The target is cell division protein ZapA from Prevotellaceae.

Target sequence: MADDKLHIRLHVYDAELSVNVPREDEEYYRSAAKLITDTINTYSTLFKGKKGDKDIIYMAMLDIALRYKKESARNDTAPFNDILSKLTSEIEDALK

Starting nanobody, numbered sequentially along the chain: EVQLVESGGGLVQPGRSLTLSCAASGFAVLDYVMTWYRQAPGKQRELVAFIYRGGPDDADSVKGRFTISRDNAKNSIYLQMNSLRPEDTALYYCAAGTVDLKRREVIIDYWGQGTQVTVSS

This is the structural model for those sequences.
Amino acid sequence: MADDKLHIRLHVYDAELSVNVPREDEEYYRSAAKLITDTINTYSTLFKGKKGDKDIIYMAMLDIALRYKKESARNDTAPFNDILSKLTSEIEDALK
Amino acid sequence: EVQLVESGGGLVQPGRSLTLSCAASGFAVLDYVMTWYRQAPGKQRELVAFIYRGGPDDADSVKGRFTISRDNAKNSIYLQMNSLRPEDTALYYCAAGTVDLKRREVIIDYWGQGTQVTVSS
């Protein structure tokens, strides 16, 4: 059946990472790799010639982490919270 | 409609401080590379400072005399200018840009009208 893991190569900024992922998670992994790469390249462009690569990567990590913390802190309405809880539970199950 | 409205310019004596403000409407300042540029008469426009999301400001601009800040609740950015010198005399523009990843450049999408700063001894 379609329960096999996929072996994929992710291009993340200047590196390639090989990972084995559940088939249903492949697009999450590819989207995350793109988000990381684009964010690092954004800060690299903004701070061209001003900051080292280590600082650029930390800036990108902080940006992404802030987006996550703000999204996870949102608490609009009960129906919206129910949808988020359901999605969160499904994601946690998929990560097993 | 998109607007960027600068304010706070004026005539000041050397060594004094001045704070410029830029109020934005039609977009969220958090989502753009918000910038201050300046242009003195007969000179090319130059970048003064920028701020983007949670990243640091451009600390190398004017050797630490100017500081950019952002207030997301007021959808505004500010330029604190300390120890002003006559060579800081210029028209100061607020601008909003995005990073073009293919060209590896900041592309300015919106410009303010500018606010004049004159430092006169």
């Amino acid at each position: 059946m379609a329960d096999d893991k996929l072996h994929i190569r992710l291009h993340v900024y200047d590196a390639e990472l090989s990972v084995n992922v559940p088939r249903e998670d492949e697009e999450y992994y590819r989207s995350a790799a793109k988000l990381i790469t684009d964010t690092i390249n954004t800060y690299s462009t903004l701070f061209k010639g001003k900051k080292g690569d280590k600082d650029i990567i930390y800036m990108a990590m902080l940006d992404i982490a802030l987006r996550y913390k703000k999204e996870s802190a949102r608490n609009d309405t009960a129906p919206f919270n129910d949808i988020l809880s359901k999605l969160t539970s499904e994601i946690e199950d998929a990560l097993k | 409609e998109v607007q960027l409205v600068e304010s706070g310019g004026g005539l000041v004596q050397p060594g004094r401080s001045l704070t410029l403000s830029c109020a934005a409407s039609g977009f969220a300042v958090l989502d753009y590379v918000m910038t201050w540029y300046r242009q003195a008469p007969g000179k090319q426009r130059e970048l003064v400072a920028f701020i983007y999301r949670g990243g640091p400001d451009d600390a190398d601009s004017v050797k630490g005399r100017f500081t950019i800040s952002r207030d997301n609740a007021k959808n505004s950015i500010y330029l604190q200018m300390n120890s002003l010198r006559p060579e800081d005399t210029a028209l100061y523009y607020c601008a909003a840009g995005t990073v073009d990843l293919k060209r590896r450049e900041v592309i300015i999408d919106y410009w303010g009208q500018g606010t004049q700063v004159t430092v006169s001894s």

The structures and binding effects described here, however believable, were computed rather than measured.

The first variant, R53Q, changed a residue in the binder's CDR2 loop that formed a salt bridge with target Asp63 while lying against the like-charged target Arg67. The swap was predicted to diminish binding sharply. No reliable bound structure emerged, but the attraction to Asp63 probably mattered more than the repulsion from Arg67.

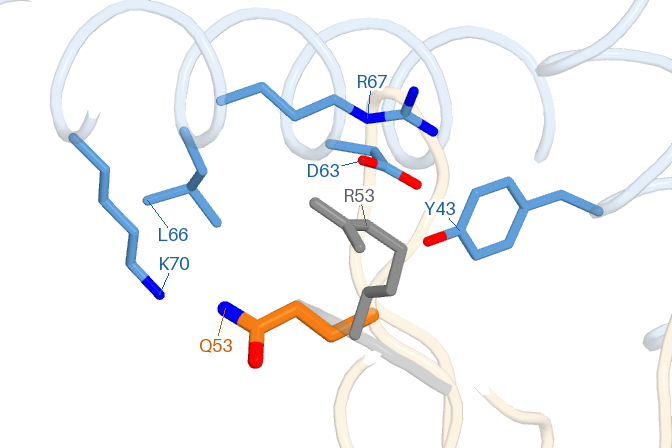
R53Q overlaid on the earlier pose near target Asp63 and Arg67, with the old side chain gray, the new one orange and target residues blue. In every panel, a dashed line is a polar contact in that particular model; only those that persist from model to model count as bonds in the text.

P56T+D57Y+D58Y rewrote a stretch of CDR2 where Pro56 rested on target Phe47 and Met59, Asp57 grazed Phe47, and Asp58 paired with target Lys50. This was a much poorer predicted binder than the start. Its placement was uncertain, and the blame could not be divided among the swaps.

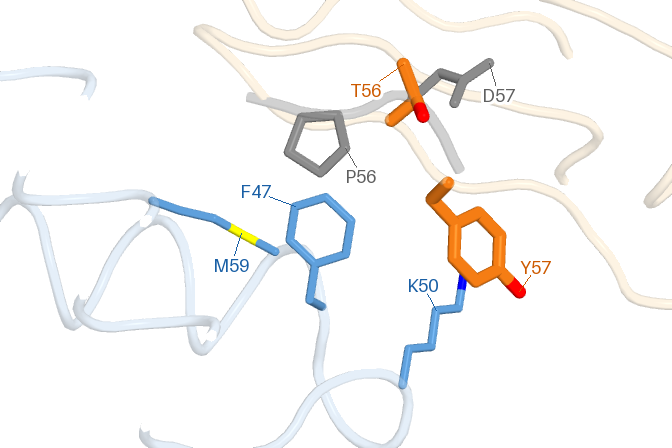
P56T and D57Y overlaid on the earlier pose, with target Phe47, Lys50 and Met59.

D58S altered only the aspartate that bridged to target Lys50. By the score, it was far inferior. With no dependable pose to inspect, the lost negative charge is one possible cause, and a change in loop shape is another.

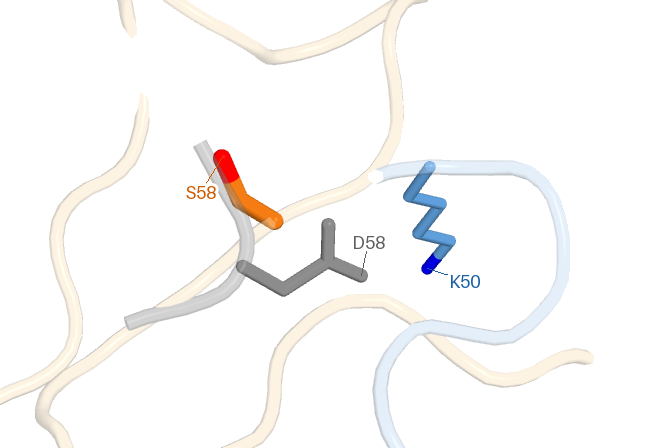
D58S overlaid on the earlier pose beside target Lys50.

R53Y+G55M+D58E replaced the binder's partners for target Asp63 and Lys50, along with a glycine that brushed target Tyr43. The combination was predicted to diminish binding, and its pose was unresolved. Glutamate preserved the charge at position 58, but tyrosine could not supply the salt bridge of Arg53, which may have contributed.

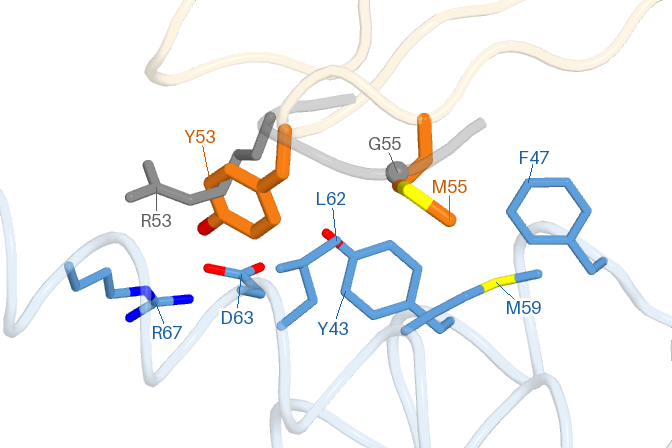
R53Y and G55M overlaid on the earlier pose near target Tyr43, Asp63 and Arg67.

F50Y added a hydroxyl to a CDR2 ring that sat against target Leu46 and Phe47. The result was a far poorer predicted binder with no settled pose. Burying a hydroxyl without a hydrogen-bond partner is costly, so this greasy patch may prefer a plain ring.

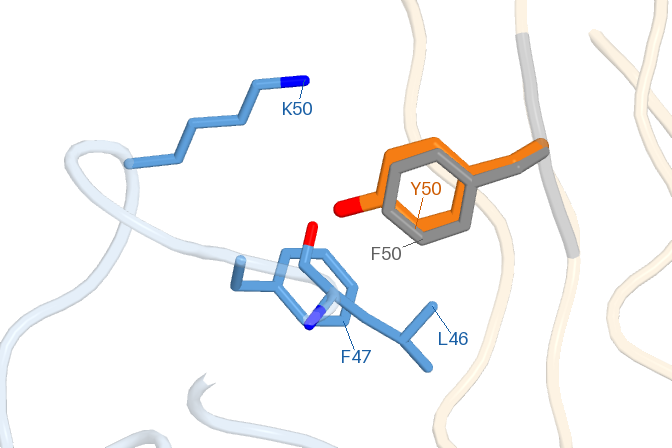
F50Y overlaid on the earlier pose, with target Leu46, Phe47 and Lys50.

R53Q+L101D+V106Y changed the partner of target Asp63 and two CDR3 residues: Leu101, which lay against target Asp38 and Asn41, and Val106, which skimmed target Thr45 and Leu46. It was greatly inferior by the score and could not be placed reliably. R53Q had been damaging alone, and putting an aspartate near Asp38 may have added repulsion.

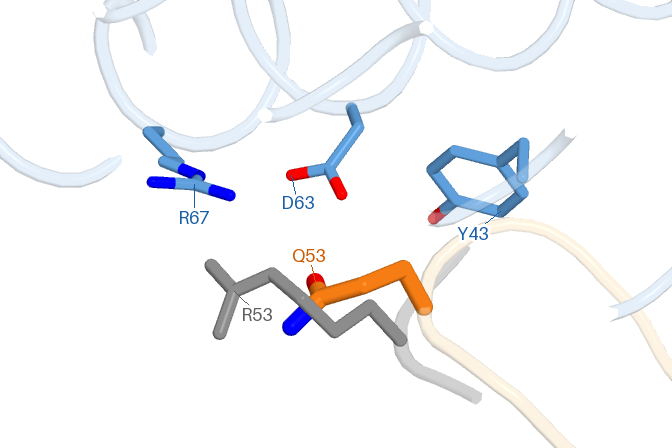
R53Q overlaid on the earlier pose near target Tyr43, Asp63 and Arg67.

In L30I+D57L+L101R, binder Leu30 and Asp57 had only glancing contact with target Lys70 and Phe47, respectively, while Leu101 leaned on target Asp38 and Asn41. This was a poorer predicted binder. Arginine could in principle pair with Asp38, but there was no trustworthy pose to show it doing so.

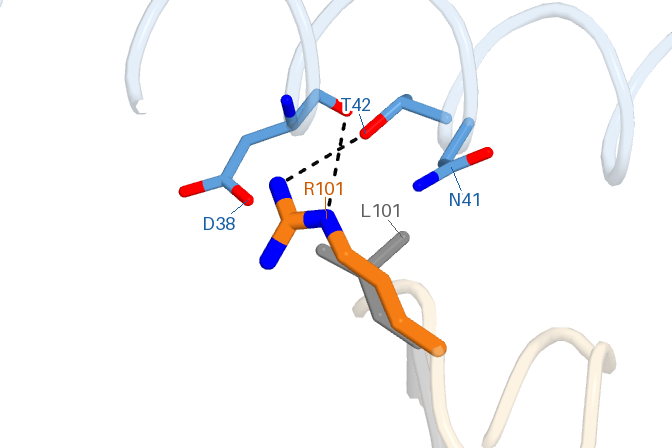
L101R with target Asp38, Asn41 and Thr42.

V99F enlarged a CDR3 valine nestled among target Thr42, Thr45 and Leu46. The swap was predicted to diminish binding severely. The pose was uncertain, though a rigid ring may simply be too bulky so close to the target's helix.

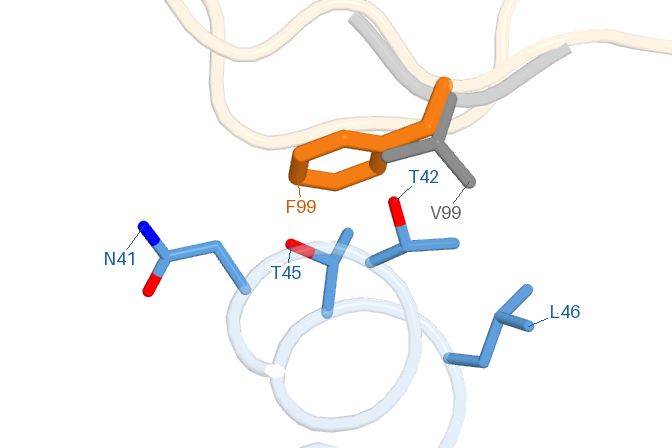
V99F overlaid on the earlier pose, with target Thr42, Thr45 and Leu46.

A28T+P56T+D57Y changed CDR1's Ala28, which had no lasting target contact, along with the proline on target Phe47 and Met59 and the aspartate at the edge of Phe47. By the score it was about level with the start, which remained the running best. Thr56 only grazed Phe47, and Tyr57 lay against target Lys50. The salt bridge from binder Asp58 disappeared, as did a backbone hydrogen bond between binder Arg104 and target Lys48, so neither seems indispensable. The outcome also points to D58Y as the likely problem in P56T+D57Y+D58Y.

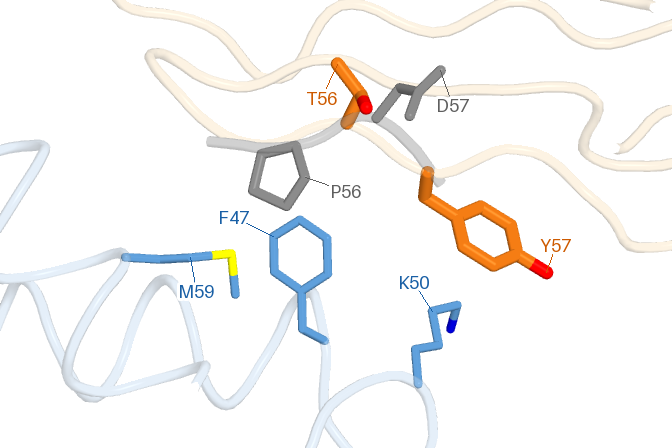
P56T and D57Y with target Phe47, Lys50 and Met59.

R53E+P56F+D58M replaced the residues bridging to target Asp63 and Lys50, plus the proline on target Phe47 and Met59. It made a much poorer predicted binder, without a convincing pose. Glutamate at position 53 would probably repel Asp63, although the other swaps may also have hurt.

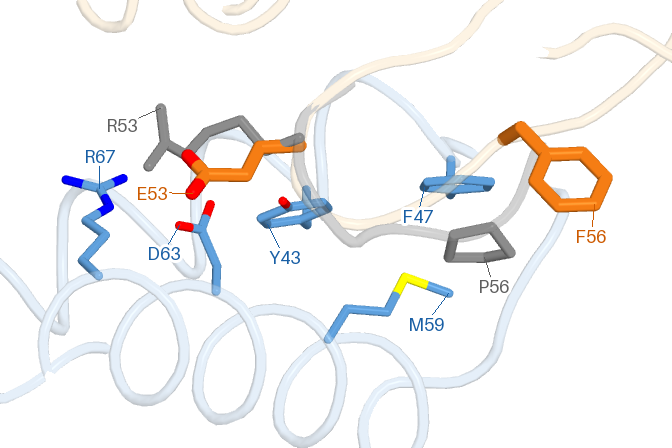
R53E and P56F overlaid on the earlier pose near target Phe47, Met59, Asp63 and Arg67.

Y52K+D58S+E105D changed a CDR2 tyrosine spread across target Thr42, Tyr43 and Leu46, the partner of target Lys50, and a CDR3 glutamate that brushed target Thr45. The variant was far inferior by the score, and its position was unclear. Lysine is a poor stand-in for a broad ring, but D58S alone had already caused a large drop.

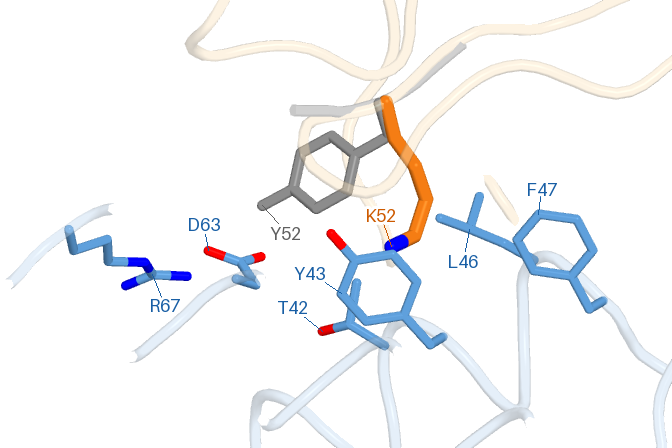
Y52K overlaid on the earlier pose near target Thr42, Tyr43 and Leu46.

V33D put an acid in place of the CDR1 valine touching target Leu46. It was predicted to diminish binding greatly. No firm pose was found, and the likely penalty was stripping water from a charge beside a hydrophobic side chain.

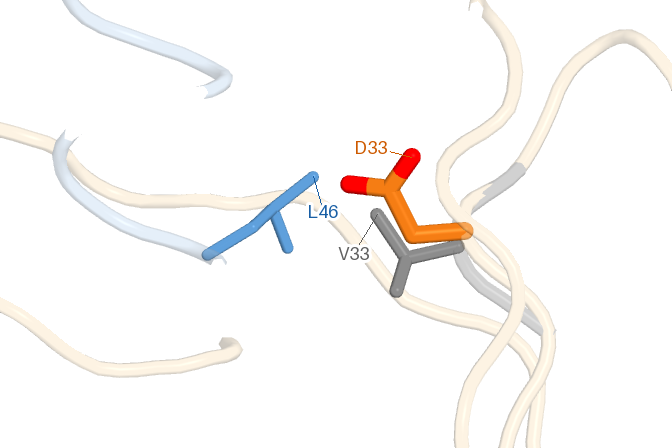
V33D overlaid on the earlier pose beside target Leu46.

I108P changed a CDR3 residue with no consistent target contact. It gave a far poorer predicted binder that could not be positioned with confidence. Contacts do not explain this, but proline restricts the backbone and may have distorted the loop.

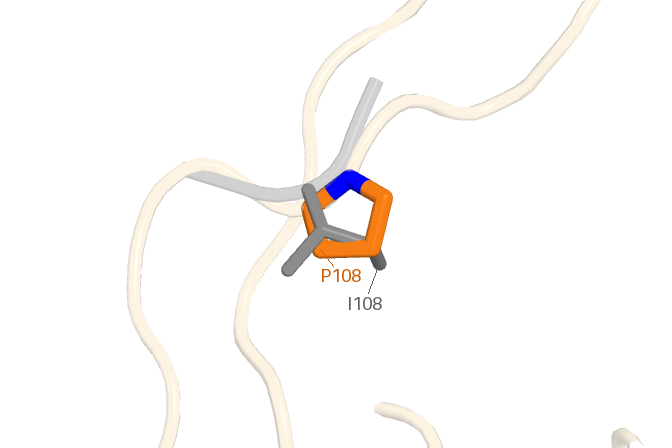
I108P overlaid on the earlier pose, with no target residue near enough to draw.

G54V added a side chain to a CDR2 glycine that only skimmed target Tyr43, Leu62 and Leu66. The swap was predicted to boost binding greatly, and the variant became the running best. Val54 nestled against target Tyr43, Met59, Leu62 and Asp63 and made a backbone hydrogen bond to Tyr43. It probably filled a largely hydrophobic hollow that glycine had left empty. That apparently outweighed binder Pro56 easing off Met59 and binder Asp58 losing its salt bridge.

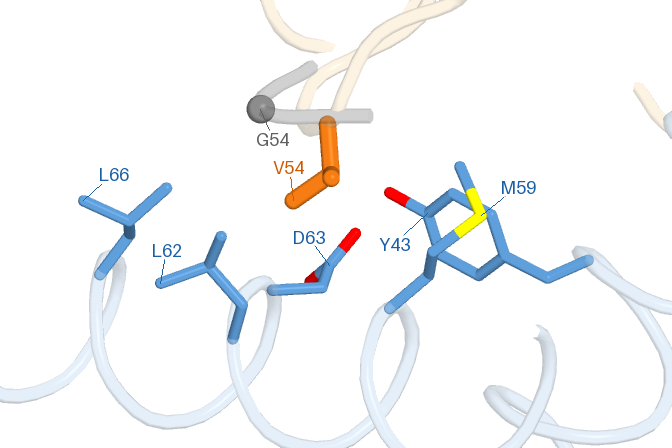
G54V among target Tyr43, Met59, Leu62, Asp63 and Leu66.

A28T+P56S+D109N was built on the G54V design, where Pro56 lightly touched target Phe47, and Ala28 and Asp109 had no stable target contact. It was superior by the score, and all three swaps were carried into the new running best. Ser56 still only grazed Phe47 and the other two remained without steady contacts, while binder Arg104 settled against target Asn41. The benefit may have been indirect, and no single swap can take the credit.

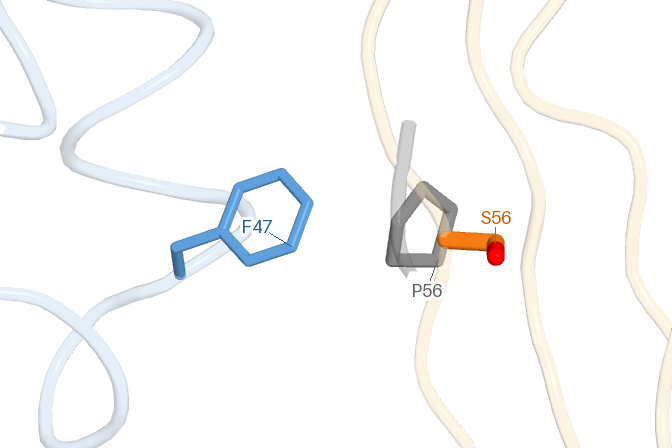
P56S beside target Phe47.

G55Y replaced the glycine next to binder Val54, which had faint contact with target Phe47 and Met59. This was a much poorer predicted binder than the running best. Tyr55 lay against target Tyr43, Phe47 and Met59 and hydrogen-bonded to the Met59 backbone. Val54, however, lost its hydrogen bond and its hold on Tyr43 and Met59, picking up target Leu66 instead. The ring seems to have won its contacts by displacing a more valuable neighbor.

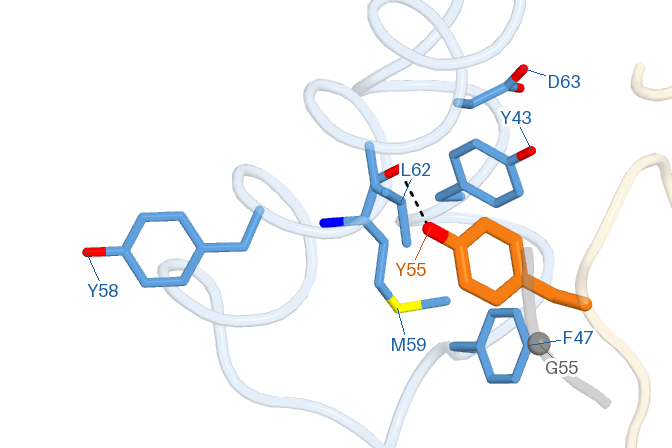
G55Y near target Tyr43, Phe47 and Met59.

F50L+D57G+V99Y changed the ring on target Leu46 and Phe47, an aspartate that by now bridged to target Lys50, and the valine among target Thr42, Thr45 and Leu46. By the score, it was inferior to the running best. Leu50 kept only Phe47, and Gly57 gave up the salt bridge. Tyr99 reached target Asn41 and hydrogen-bonded to Thr45 but left Leu46, while binder Leu101 and Arg104 lost their packing against Asn41. Thinner coverage of Leu46 may be part of the explanation.

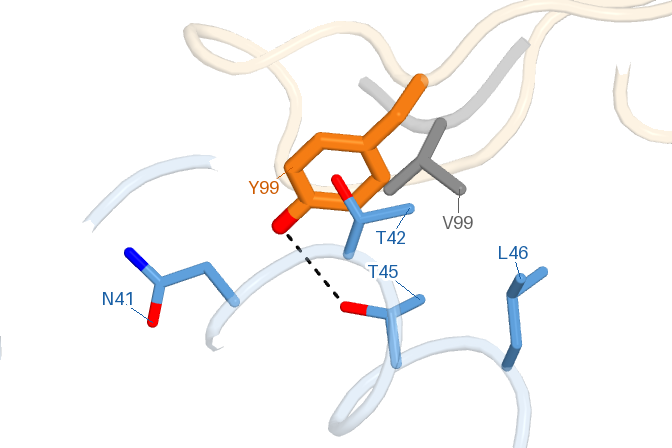
V99Y with target Asn41, Thr42, Thr45 and Leu46.

R104S shortened the CDR3 arginine that rested against target Asn41 and hydrogen-bonded to it. Predicted binding was essentially unchanged, and the swap was not kept. Ser104 merely brushed target Thr45 and Lys48, suggesting that the arginine's contacts had added little.

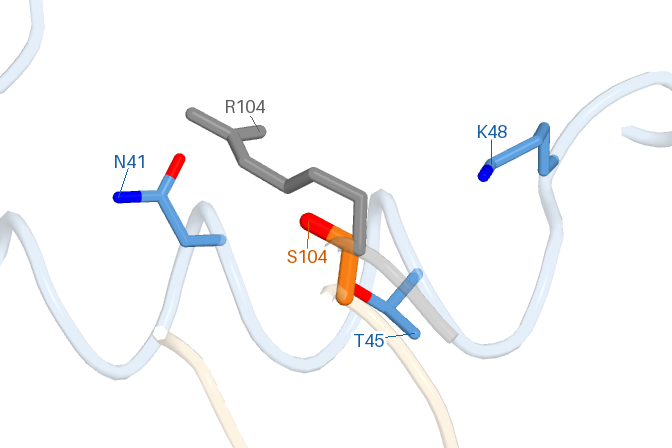
R104S with target Asn41, Thr45 and Lys48.

The best design overall was A28T+G54V+P56S+D109N, a far better predicted binder than the start, with a confidently modelled interface.

Its sequence: EVQLVESGGGLVQPGRSLTLSCAASGFTVLDYVMTWYRQAPGKQRELVAFIYRVGSDDADSVKGRFTISRDNAKNSIYLQMNSLRPEDTALYYCAAGTVDLKRREVIINYWGQGTQVTVSS

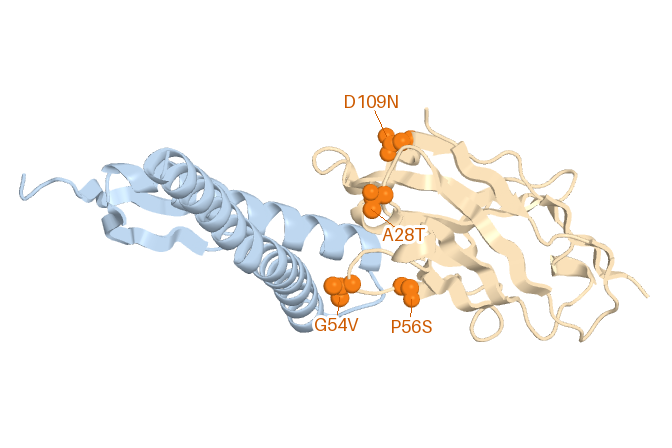
The whole final complex, with the target pale blue, the binder pale orange and the side chains that differ from the start as orange spheres.

Against this target, the predictions favor a binder that covers the helical surface with closely fitting, mostly hydrophobic side chains. The clearest gain came from valine at binder position 54, against target Tyr43, Met59 and Leu62. Binder Val33, Phe50, Tyr52 and Val99 surround target Leu46, and binder Leu101 extends the contact to target Asp38 and Asn41. The predictions also favor arginine at position 53 for target Asp63, and aspartate at 58, even though binder Asp57 and the framework's Asp60 were the partners of target Lys50 in the final model. Binder positions 28, 56, 57 and 104 appear more forgiving.

The changes to avoid in the binder, by these predictions, are an acid at 33, a hydroxyl on the ring at 50, aromatic bulk at 55 or 99, proline at 108, and replacement of Arg53 or Asp58. Added bulk was favored where it seemed to fill empty space, and disfavored where it dislodged a well-seated neighbor.